# Substitutions in a minibinder against a Zymoseptoria SnoaL-like protein

The surface covered by the binder is a stretch of β-strands and adjoining loops on a SnoaL-like domain-containing protein from Zymoseptoria. The binder, a 63-residue helical protein, lays its second and third helices across it. All structures and binding outcomes described here are computational, predicted rather than measured.

Target sequence: MSKSKASPPQGKTSKVDEPGTSPPSPDISTEELTAMLIKIGHAGMKALNNRDWNGRDDDQNFHKLLSPEFRVRFWNNPKGLSMAENAKWMREFVLEKYPEHRVEVIQVTPKVFEKEGTAVMYTECDEHNAPPGVVTRVIYEFKWRKEEDGWRCFHMSSMRAFQ

Starting binder: MTYEEKLEMLLEKVKKAGNKMLERMVLHYIDEIEESGYDDEEAIERTDFFIEFIENALKYMQQ

The two are predicted to dock like this:
Amino acid sequence: MSKSKASPPQGKTSKVDEPGTSPPSPDISTEELTAMLIKIGHAGMKALNNRDWNGRDDDQNFHKLLSPEFRVRFWNNPKGLSMAENAKWMREFVLEKYPEHRVEVIQVTPKVFEKEGTAVMYTECDEHNAPPGVVTRVIYEFKWRKEEDGWRCFHMSSMRAFQ
Amino acid sequence: MTYEEKLEMLLEKVKKAGNKMLERMVLHYIDEIEESGYDDEEAIERTDFFIEFIENALKYMQQ
């Protein structure tokens, strides 16, 4: 079960206590958005490691960060997948096959294009145990845009750096 | 320009930038697409996607 424990809850004043729980405000400054995207990048990978992407725990708040038009694309499948298709694929073909799979975040690097109302976020990770005992460096690219109710992620892709 | 020529230009750009991780990705991709059996249309589509990813990562993923 669980929940994002990003909130150290002391009462009334709160900054970004639970990354990934609400879309960043469309009025957010570039500096604040950059900081929030870093936290969101970490939280997203934590949710994957907890197998929490179907909204049973705090991952339901992460789903509020995704655009309804969200697509996942890869070089070997550039037509891509919907959010639902990607979740099903990961569960059935990766996580069931490799139950010890986990992702370790090395660095999150956002770049905000303020005039365009877009951003990209790179999450450099080590993917462990797919297959068992193997570590593979992976770069995830997340594309964000300002939508009516806040900033949302509308595209993800990834690329493995083979040894 | 053929997709092979585009990949050669990408490899040189990544080498000039000194990014060894992206260089390994490009070299691996070149091997993969050569061994793939994709027809030209499929190879072009996949290569355009790959190049865009590497170029954006090179440009924006910096420390």

Below, residues numbered up to 63 are the binder's, and higher numbers are the target's. Each round modifies the parent sequence, the best design so far, and its substitutions carry forward only if the variant ranks higher.

## The strand face and the Trp75 loop

Round 1 makes N56V and Q62S in helix 3, where Asn56 grazes target Tyr122 and Glu141, and Gln62 grazes Thr109. The variant ranks far lower. Val56 remains marginal, Ser62 has no stable partner, and helix 2 loses contacts with Trp75, Arg160 and Phe162. The small local changes do not explain these distant losses.

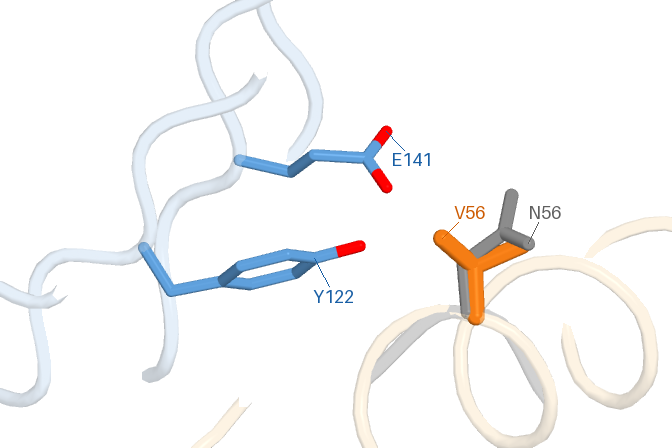
N56V beside target Tyr122 and Glu141, with the old side chain gray, the new one orange and target residues blue. Throughout, dashed lines are the polar contacts of just the one model drawn; only those that persist from model to model count as bonds in the text.

Round 2 combines Y29F, E32N and Y38L. Tyr29 and Glu32 of helix 2 rest against target Trp75, while loop residue Tyr38 brushes Trp75 and Asn76. The calculation disfavors the set. Phe29 and Asn32 still meet Trp75, but Leu38 disengages, so the variant may give up polar groups for little packing in return.

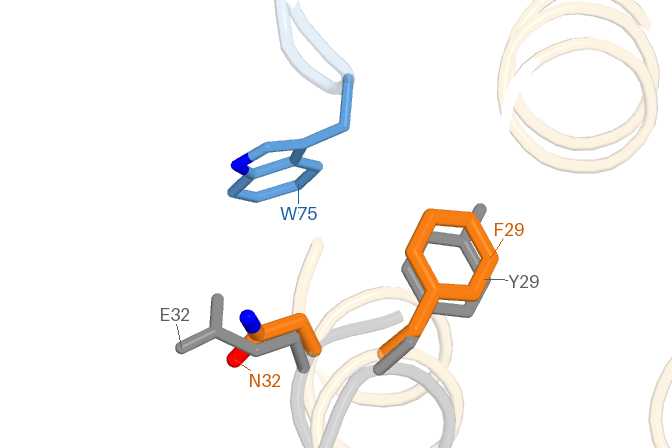
Y29F and E32N beside target Trp75.

Round 3 introduces Y29E and F50S, replacing rings that lie against target Trp75 and Met159, respectively. The pair ranks higher and enters the parent sequence. Glu29, Ser50 and Ile54 all contact Met159, and Tyr38 settles against Trp75, although contacts with Arg73 and Pro78 lapse. Removing two bulky rings may let the helices fit more closely around Met159.

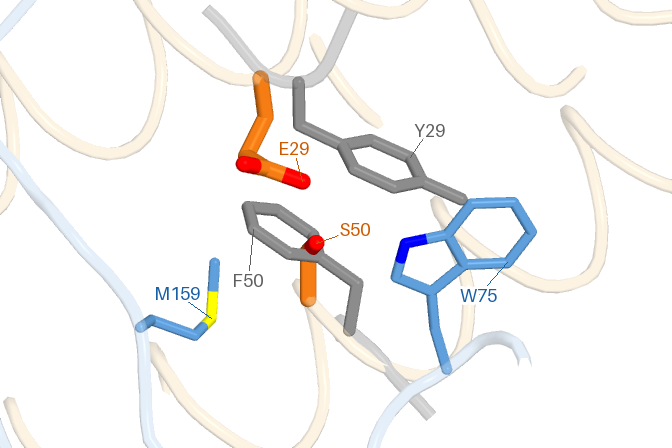
F50S and Y29E with target Trp75 and Met159.

Round 4 alters helix 3 with E42L, E45M and F53I. Glu42 contacts target Trp75, Glu45 skims it, and Phe53 spans Ile139, Glu141, Ser157, Ser158 and Met159. This variant is strongly disfavored. Leu42 and Met45 stay near Trp75, but Ile53 retains only Met159. A short, branched side chain probably cannot cover the strands as a flat ring does.

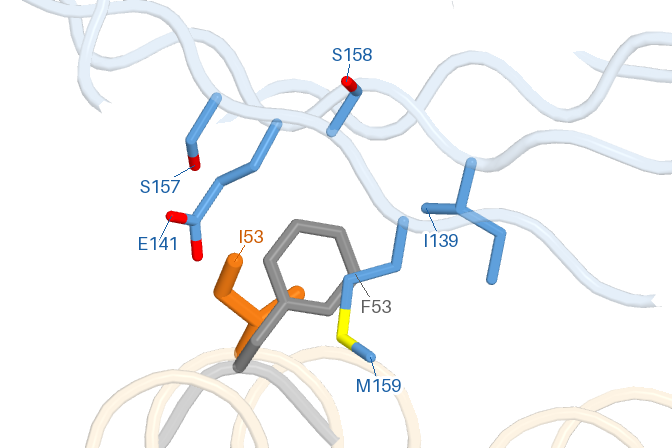
F53I with target Ile139, Glu141, Ser157, Ser158 and Met159.

Round 5 tests E29F, E45K and E52R. Glu29 lies against target Met159, while Glu45 and Glu52 lightly touch Trp75 and Lys143, respectively. The result ranks much lower. Phe29 adds Phe162, but neither new basic residue finds a lasting partner, and Tyr38 and Arg46 leave Trp75. Renewed bulk at position 29, or added positive charge near Lys143, could be responsible.

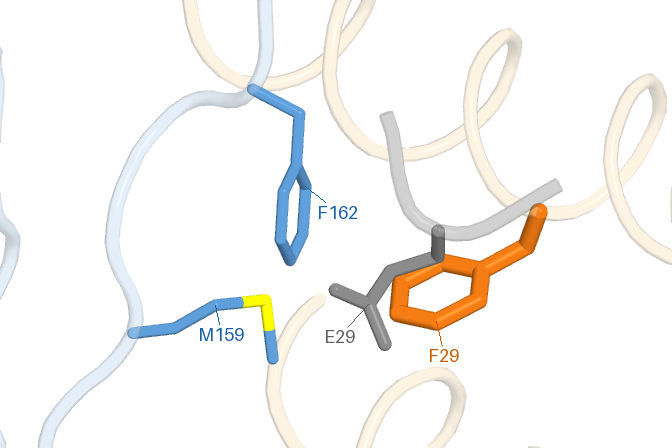
E29F beside target Met159 and Phe162.

## The Tyr122 patch and the target's C-terminal tail

Round 6 makes H28I, R46Q and A57L. His28 grazes target Arg160, Arg46 leans on Trp75, and Ala57 meets Tyr122. The calculation disfavors the combination. Ile28 reaches Ala161 and Phe162, Gln46 hydrogen-bonds to Arg73 and the Trp75 backbone, and Leu57 adds Ile139. These gains may be outweighed as Met21 leaves Glu124 and Arg137, and Tyr38 leaves Trp75.

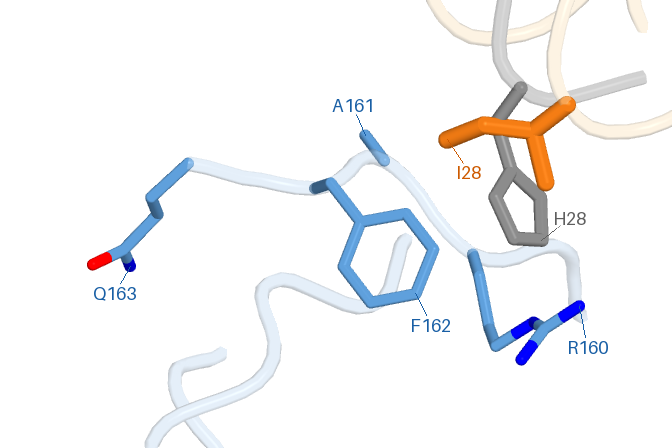
H28I with target Arg160, Ala161, Phe162 and Gln163.

Round 7 joins A57L with M21R and Y60F. Ala57 contacts target Tyr122; Met21, in helix 2, contacts Glu124, Arg137 and Ile139; and Tyr60, in helix 3, covers Lys111, Phe113, Val120 and Tyr122. The variant is favored, and all three substitutions carry forward.

Arg21 forms a salt bridge with Glu124 and a hydrogen bond to the Phe162 backbone, despite the like charge of nearby Arg137. Leu57 bridges Tyr122 and Ile139, and Phe60 trades Phe113 for Thr109 and Pro110. Charge pairing and fuller nonpolar packing plausibly both help, though their shares cannot be separated.

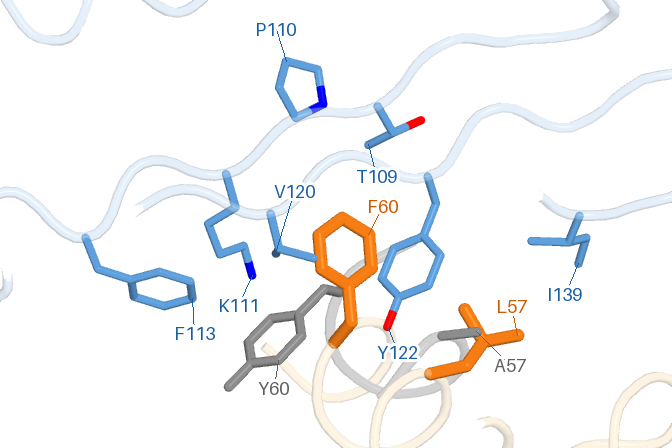
Y60F and A57L with target Thr109, Pro110, Lys111, Phe113, Val120, Tyr122 and Ile139.

Round 8 applies M25Y, F49L and F60M. Met25 lies on target Met159, Ala161 and Phe162; Phe49 on Phe74, Trp75, Ser157 and Met159; and Phe60 on the Tyr122 patch. The design ranks far below its parent. Tyr25 hydrogen-bonds to Glu124, but Arg21 loses its bond to Phe162. Leu49 meets only Arg73, and Met60 gives up Pro110 and Val120, suggesting that aliphatic chains replace these rings poorly.

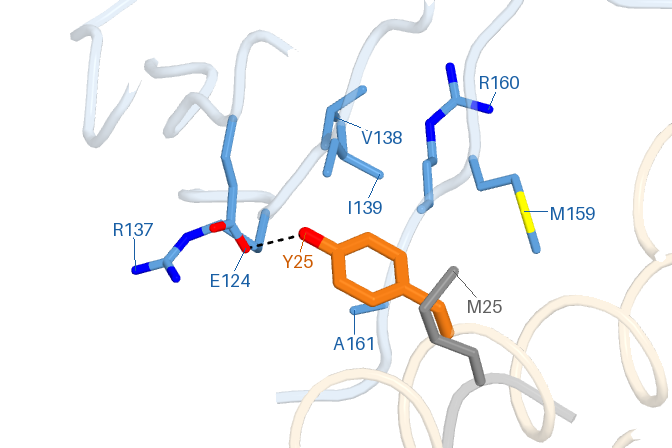
M25Y with target Glu124, Ile139, Met159, Arg160 and Ala161.

Round 9 comprises E45R, R46Y and F60S. Glu45 skims target Trp75 and Pro78, Arg46 contacts Trp75, and Phe60 covers the Tyr122 patch. The variant ranks lower. Arg45 and Tyr46 remain by Trp75, whereas Ser60 keeps only Tyr122, and Phe49 and Ser50 lose Met159. A new backbone hydrogen bond between Asn56 and Tyr122 apparently cannot offset the lost packing.

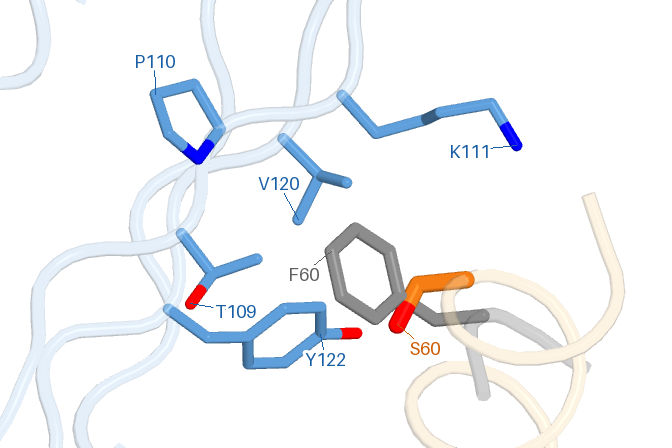
F60S with target Thr109, Pro110, Lys111, Val120 and Tyr122.

Round 10 makes E45D, F60L and Q63E, changing the peripheral Glu45, the ring on the Tyr122 patch, and the terminal Gln63, which brushes target Lys111 and Phe113. The calculation disfavors this variant. Asp45 stays marginal and Glu63 forms a salt bridge with Lys111, but Leu60 holds only Lys111 and Tyr122. An ion pair at a chain end may be worth less than the ring's coverage.

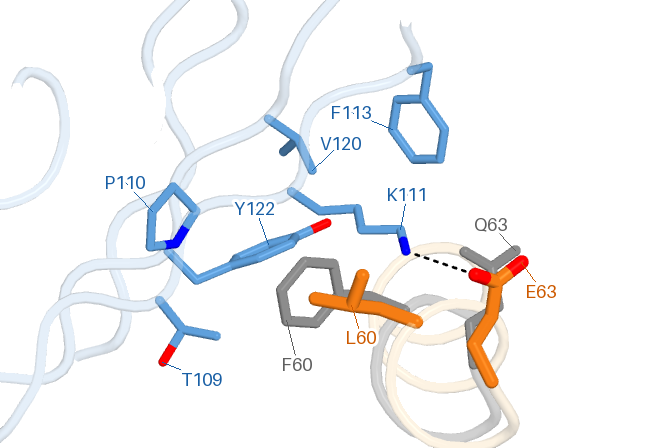
F60L and Q63E with target Thr109, Pro110, Lys111, Phe113, Val120 and Tyr122.

Round 11 brings together F53I, I54V and F60Y. Phe53 spans the strands around target Ile139, Ile54 touches Met159, and Phe60 reaches from Tyr122 to Thr109 and Pro110. The variant ranks lower. Val54 keeps Met159, but Ile53 loses Glu141, Ser157 and Ser158 while gaining Tyr122, and Tyr60 exchanges Thr109 and Pro110 for Phe113. Altered strand packing, along with helix 2 contacts lost at Phe162, may account for the decline.

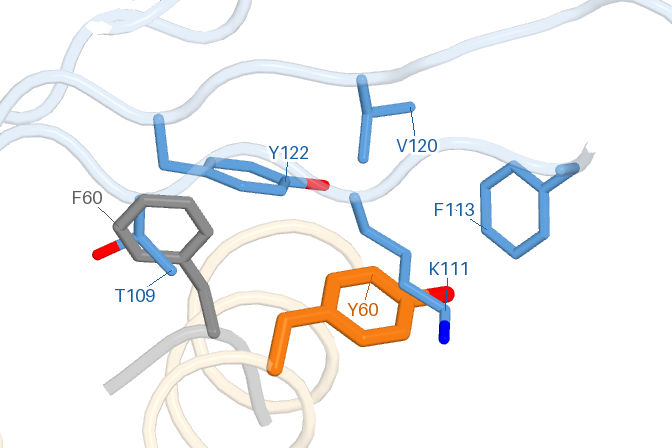
F60Y near target Thr109, Lys111, Phe113, Val120 and Tyr122, with the parent binder overlaid on the new pose.

Round 12 tests H28I and R46Q alone, where His28 now contacts target Phe162 and Arg46 contacts Trp75. The pair is disfavored. Ile28 keeps Phe162 and Gln46 repeats its hydrogen bonds, but Met25 loses Phe162 and Tyr38 again loses Trp75. The new bonds may not repay the lost packing, and this pair, rather than A57L, probably explains round 6.

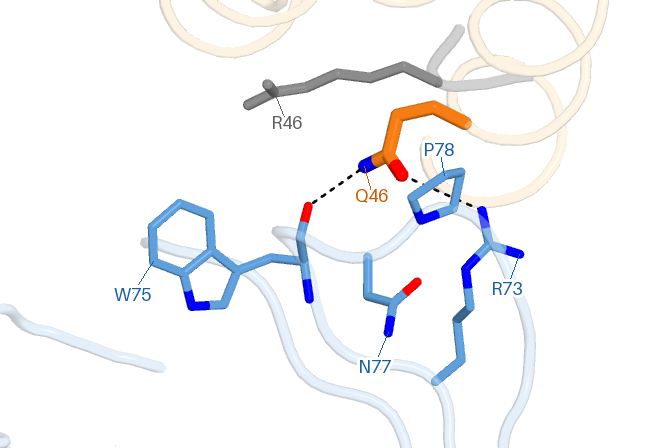
R46Q with target Arg73, Trp75, Asn77 and Pro78.

## Met159 and its surroundings

Round 13 pairs M25L with F60Y. Met25 spans target Met159, Ala161 and Phe162, and Phe60 occupies the Tyr122 patch. The variant ranks far lower. Leu25 retains only Met159, which Glu29 and Ser50 both lose, and Tyr60 moves off Thr109, Pro110 and Lys111 toward Phe113. Leucine may lack methionine's flexible reach, and the added hydroxyl may redirect the ring.

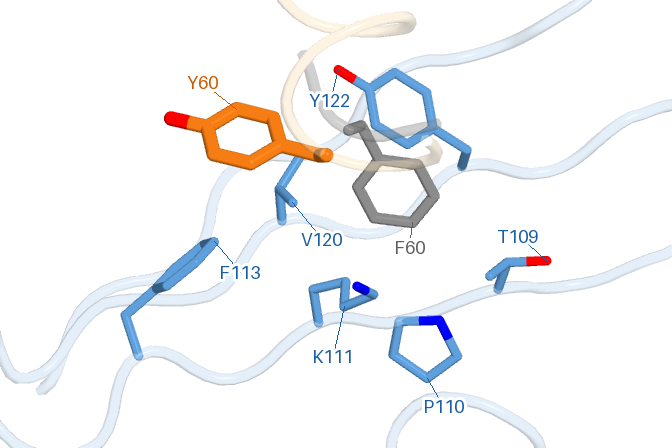
F60Y with target Thr109, Pro110, Lys111, Phe113, Val120 and Tyr122.

Round 14 introduces M25W, E29Y and Q63W. Met25 and Glu29 share target Met159, while Gln63 grazes Lys111 and Phe113. The calculation strongly disfavors the set. Trp25 and Trp63 both meet Ile139 and Ala161, and Tyr29 hydrogen-bonds to the Arg160 backbone. However, Arg21 and Arg24 lose their contacts with Phe162, and Ser50 loses Met159, so the large rings may disturb the existing fit.

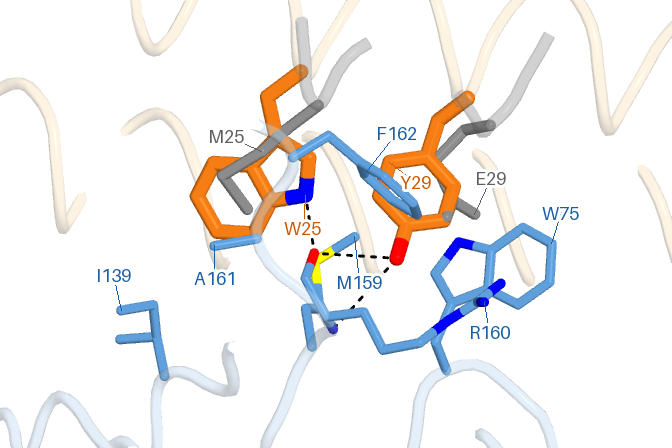
M25W and E29Y with target Trp75, Ile139 and Met159 through Phe162.

Round 15 makes R21S, F49I and F60Y. Arg21 pairs with target Glu124, Phe49 links the Trp75 loop to Ser157 and Met159, and Phe60 covers the Tyr122 patch. The design ranks much lower. Ser21 makes neither of arginine's polar bonds, Ile49 only brushes Phe74, and Tyr60 again shifts toward Phe113. Losses at these separate sites probably add up.

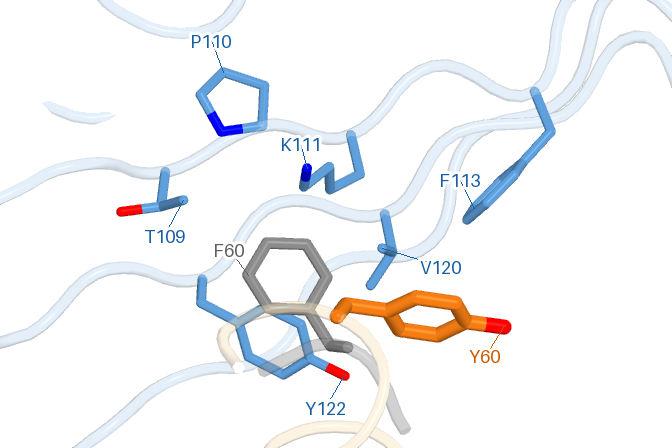
F60Y beside target Thr109, Pro110, Lys111, Phe113, Val120 and Tyr122.

Round 16 combines F53Y, F60L and Q63H, at the rings covering target Ile139 and Tyr122 and the glutamine grazing Lys111. It is heavily disfavored. No reliable binding arrangement emerges, so contacts cannot explain the result. A poorly accommodated hydroxyl at position 53 and reduced coverage at position 60 are possible causes.

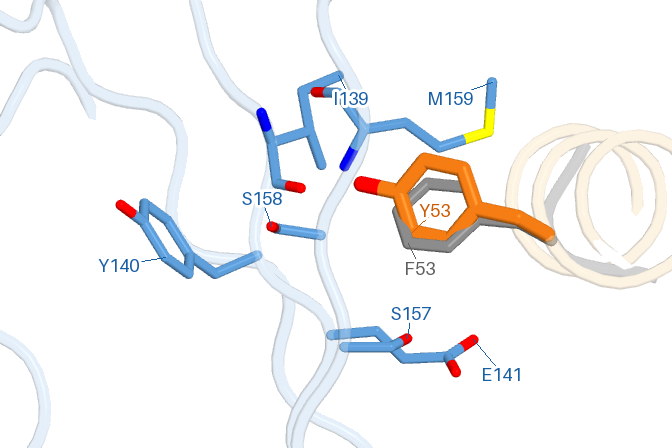
F53Y near target Ile139, Glu141 and Ser157 through Met159, with the variant overlaid on the parent's pose.

Round 17 applies E29D, E45S and L57E. Glu29 touches target Met159, Glu45 skims Trp75 and Pro78, and Leu57 rests on Tyr122 and Ile139. The variant ranks far lower. The binder adopts a different pose, with Asp29 grazing Phe162, Ser45 against Trp75 and Glu57 paired with Lys111. Placing a charge on a largely nonpolar patch may drive the rearrangement.

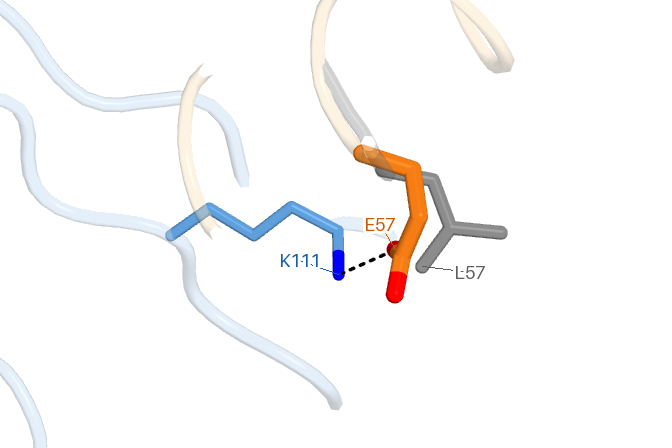
L57E and target Lys111, with the parent binder overlaid on the new pose.

Round 18 tests Y38I, S50W and F53I. Tyr38 contacts target Trp75, Ser50 contacts Met159, and Phe53 spans the neighboring strands. The calculation disfavors the variant by a wide margin. The binder cannot be placed with confidence, so any explanation is tentative, but crowding at position 50 and loss of the ring at 53 would fit earlier rounds.

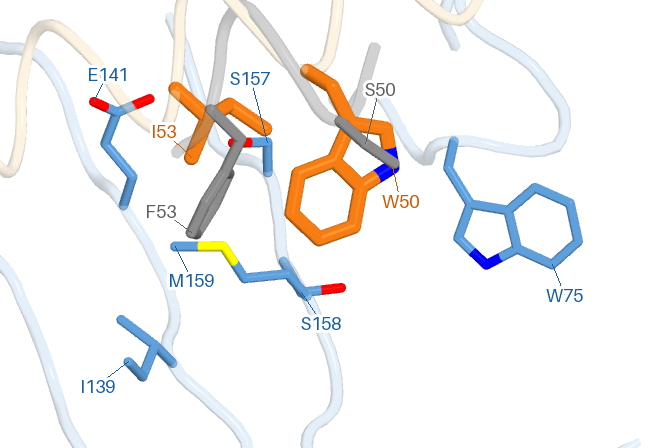
F53I and S50W with target Trp75, Ile139, Glu141 and Ser157 through Met159.

## The whole interface

The best design is that of round 7, carrying M21R, Y29E, F50S, A57L and Y60F. It ranks far higher than the start, and its interface is predicted with confidence.

Final binder: MTYEEKLEMLLEKVKKAGNKRLERMVLHEIDEIEESGYDDEEAIERTDFSIEFIENLLKFMQQ

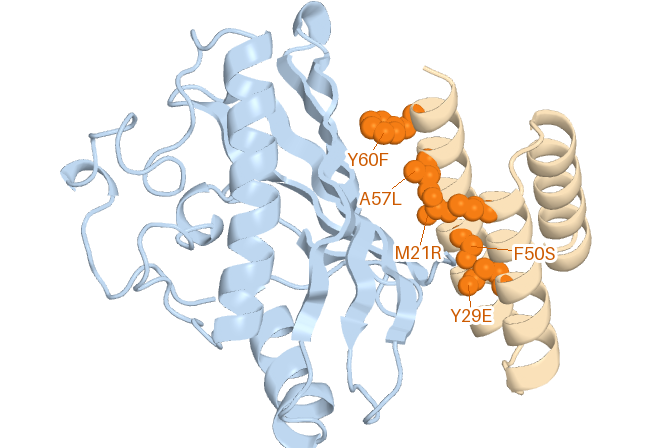
The final complex, with the target pale blue, the binder pale orange and side chains that differ from the start as orange spheres.

Because every round changes several residues, preferences at single positions are inferences. The predictions favor a nonpolar ridge on binder helix 3: Phe49 between the target's Trp75 loop and strands, Phe53 across Ile139 and Met159, Leu57 on Tyr122 and Ile139, and Phe60 reaching Thr109 and Pro110. On helix 2, they favor arginine at 21 to pair with Glu124 and flexible methionine at 25 against the target's tail. Around Met159 they prefer glutamate at 29 and a small serine at 50, while Tyr38 and Arg46 cover Trp75.

The predictions argue against bulky rings at binder positions 25, 29 and 50, a negative charge at 57, and replacing the phenylalanines at 49, 53 or 60. Extra hydrogen bonds and salt bridges at the rim bring no computed advantage when this packing is lost along the way.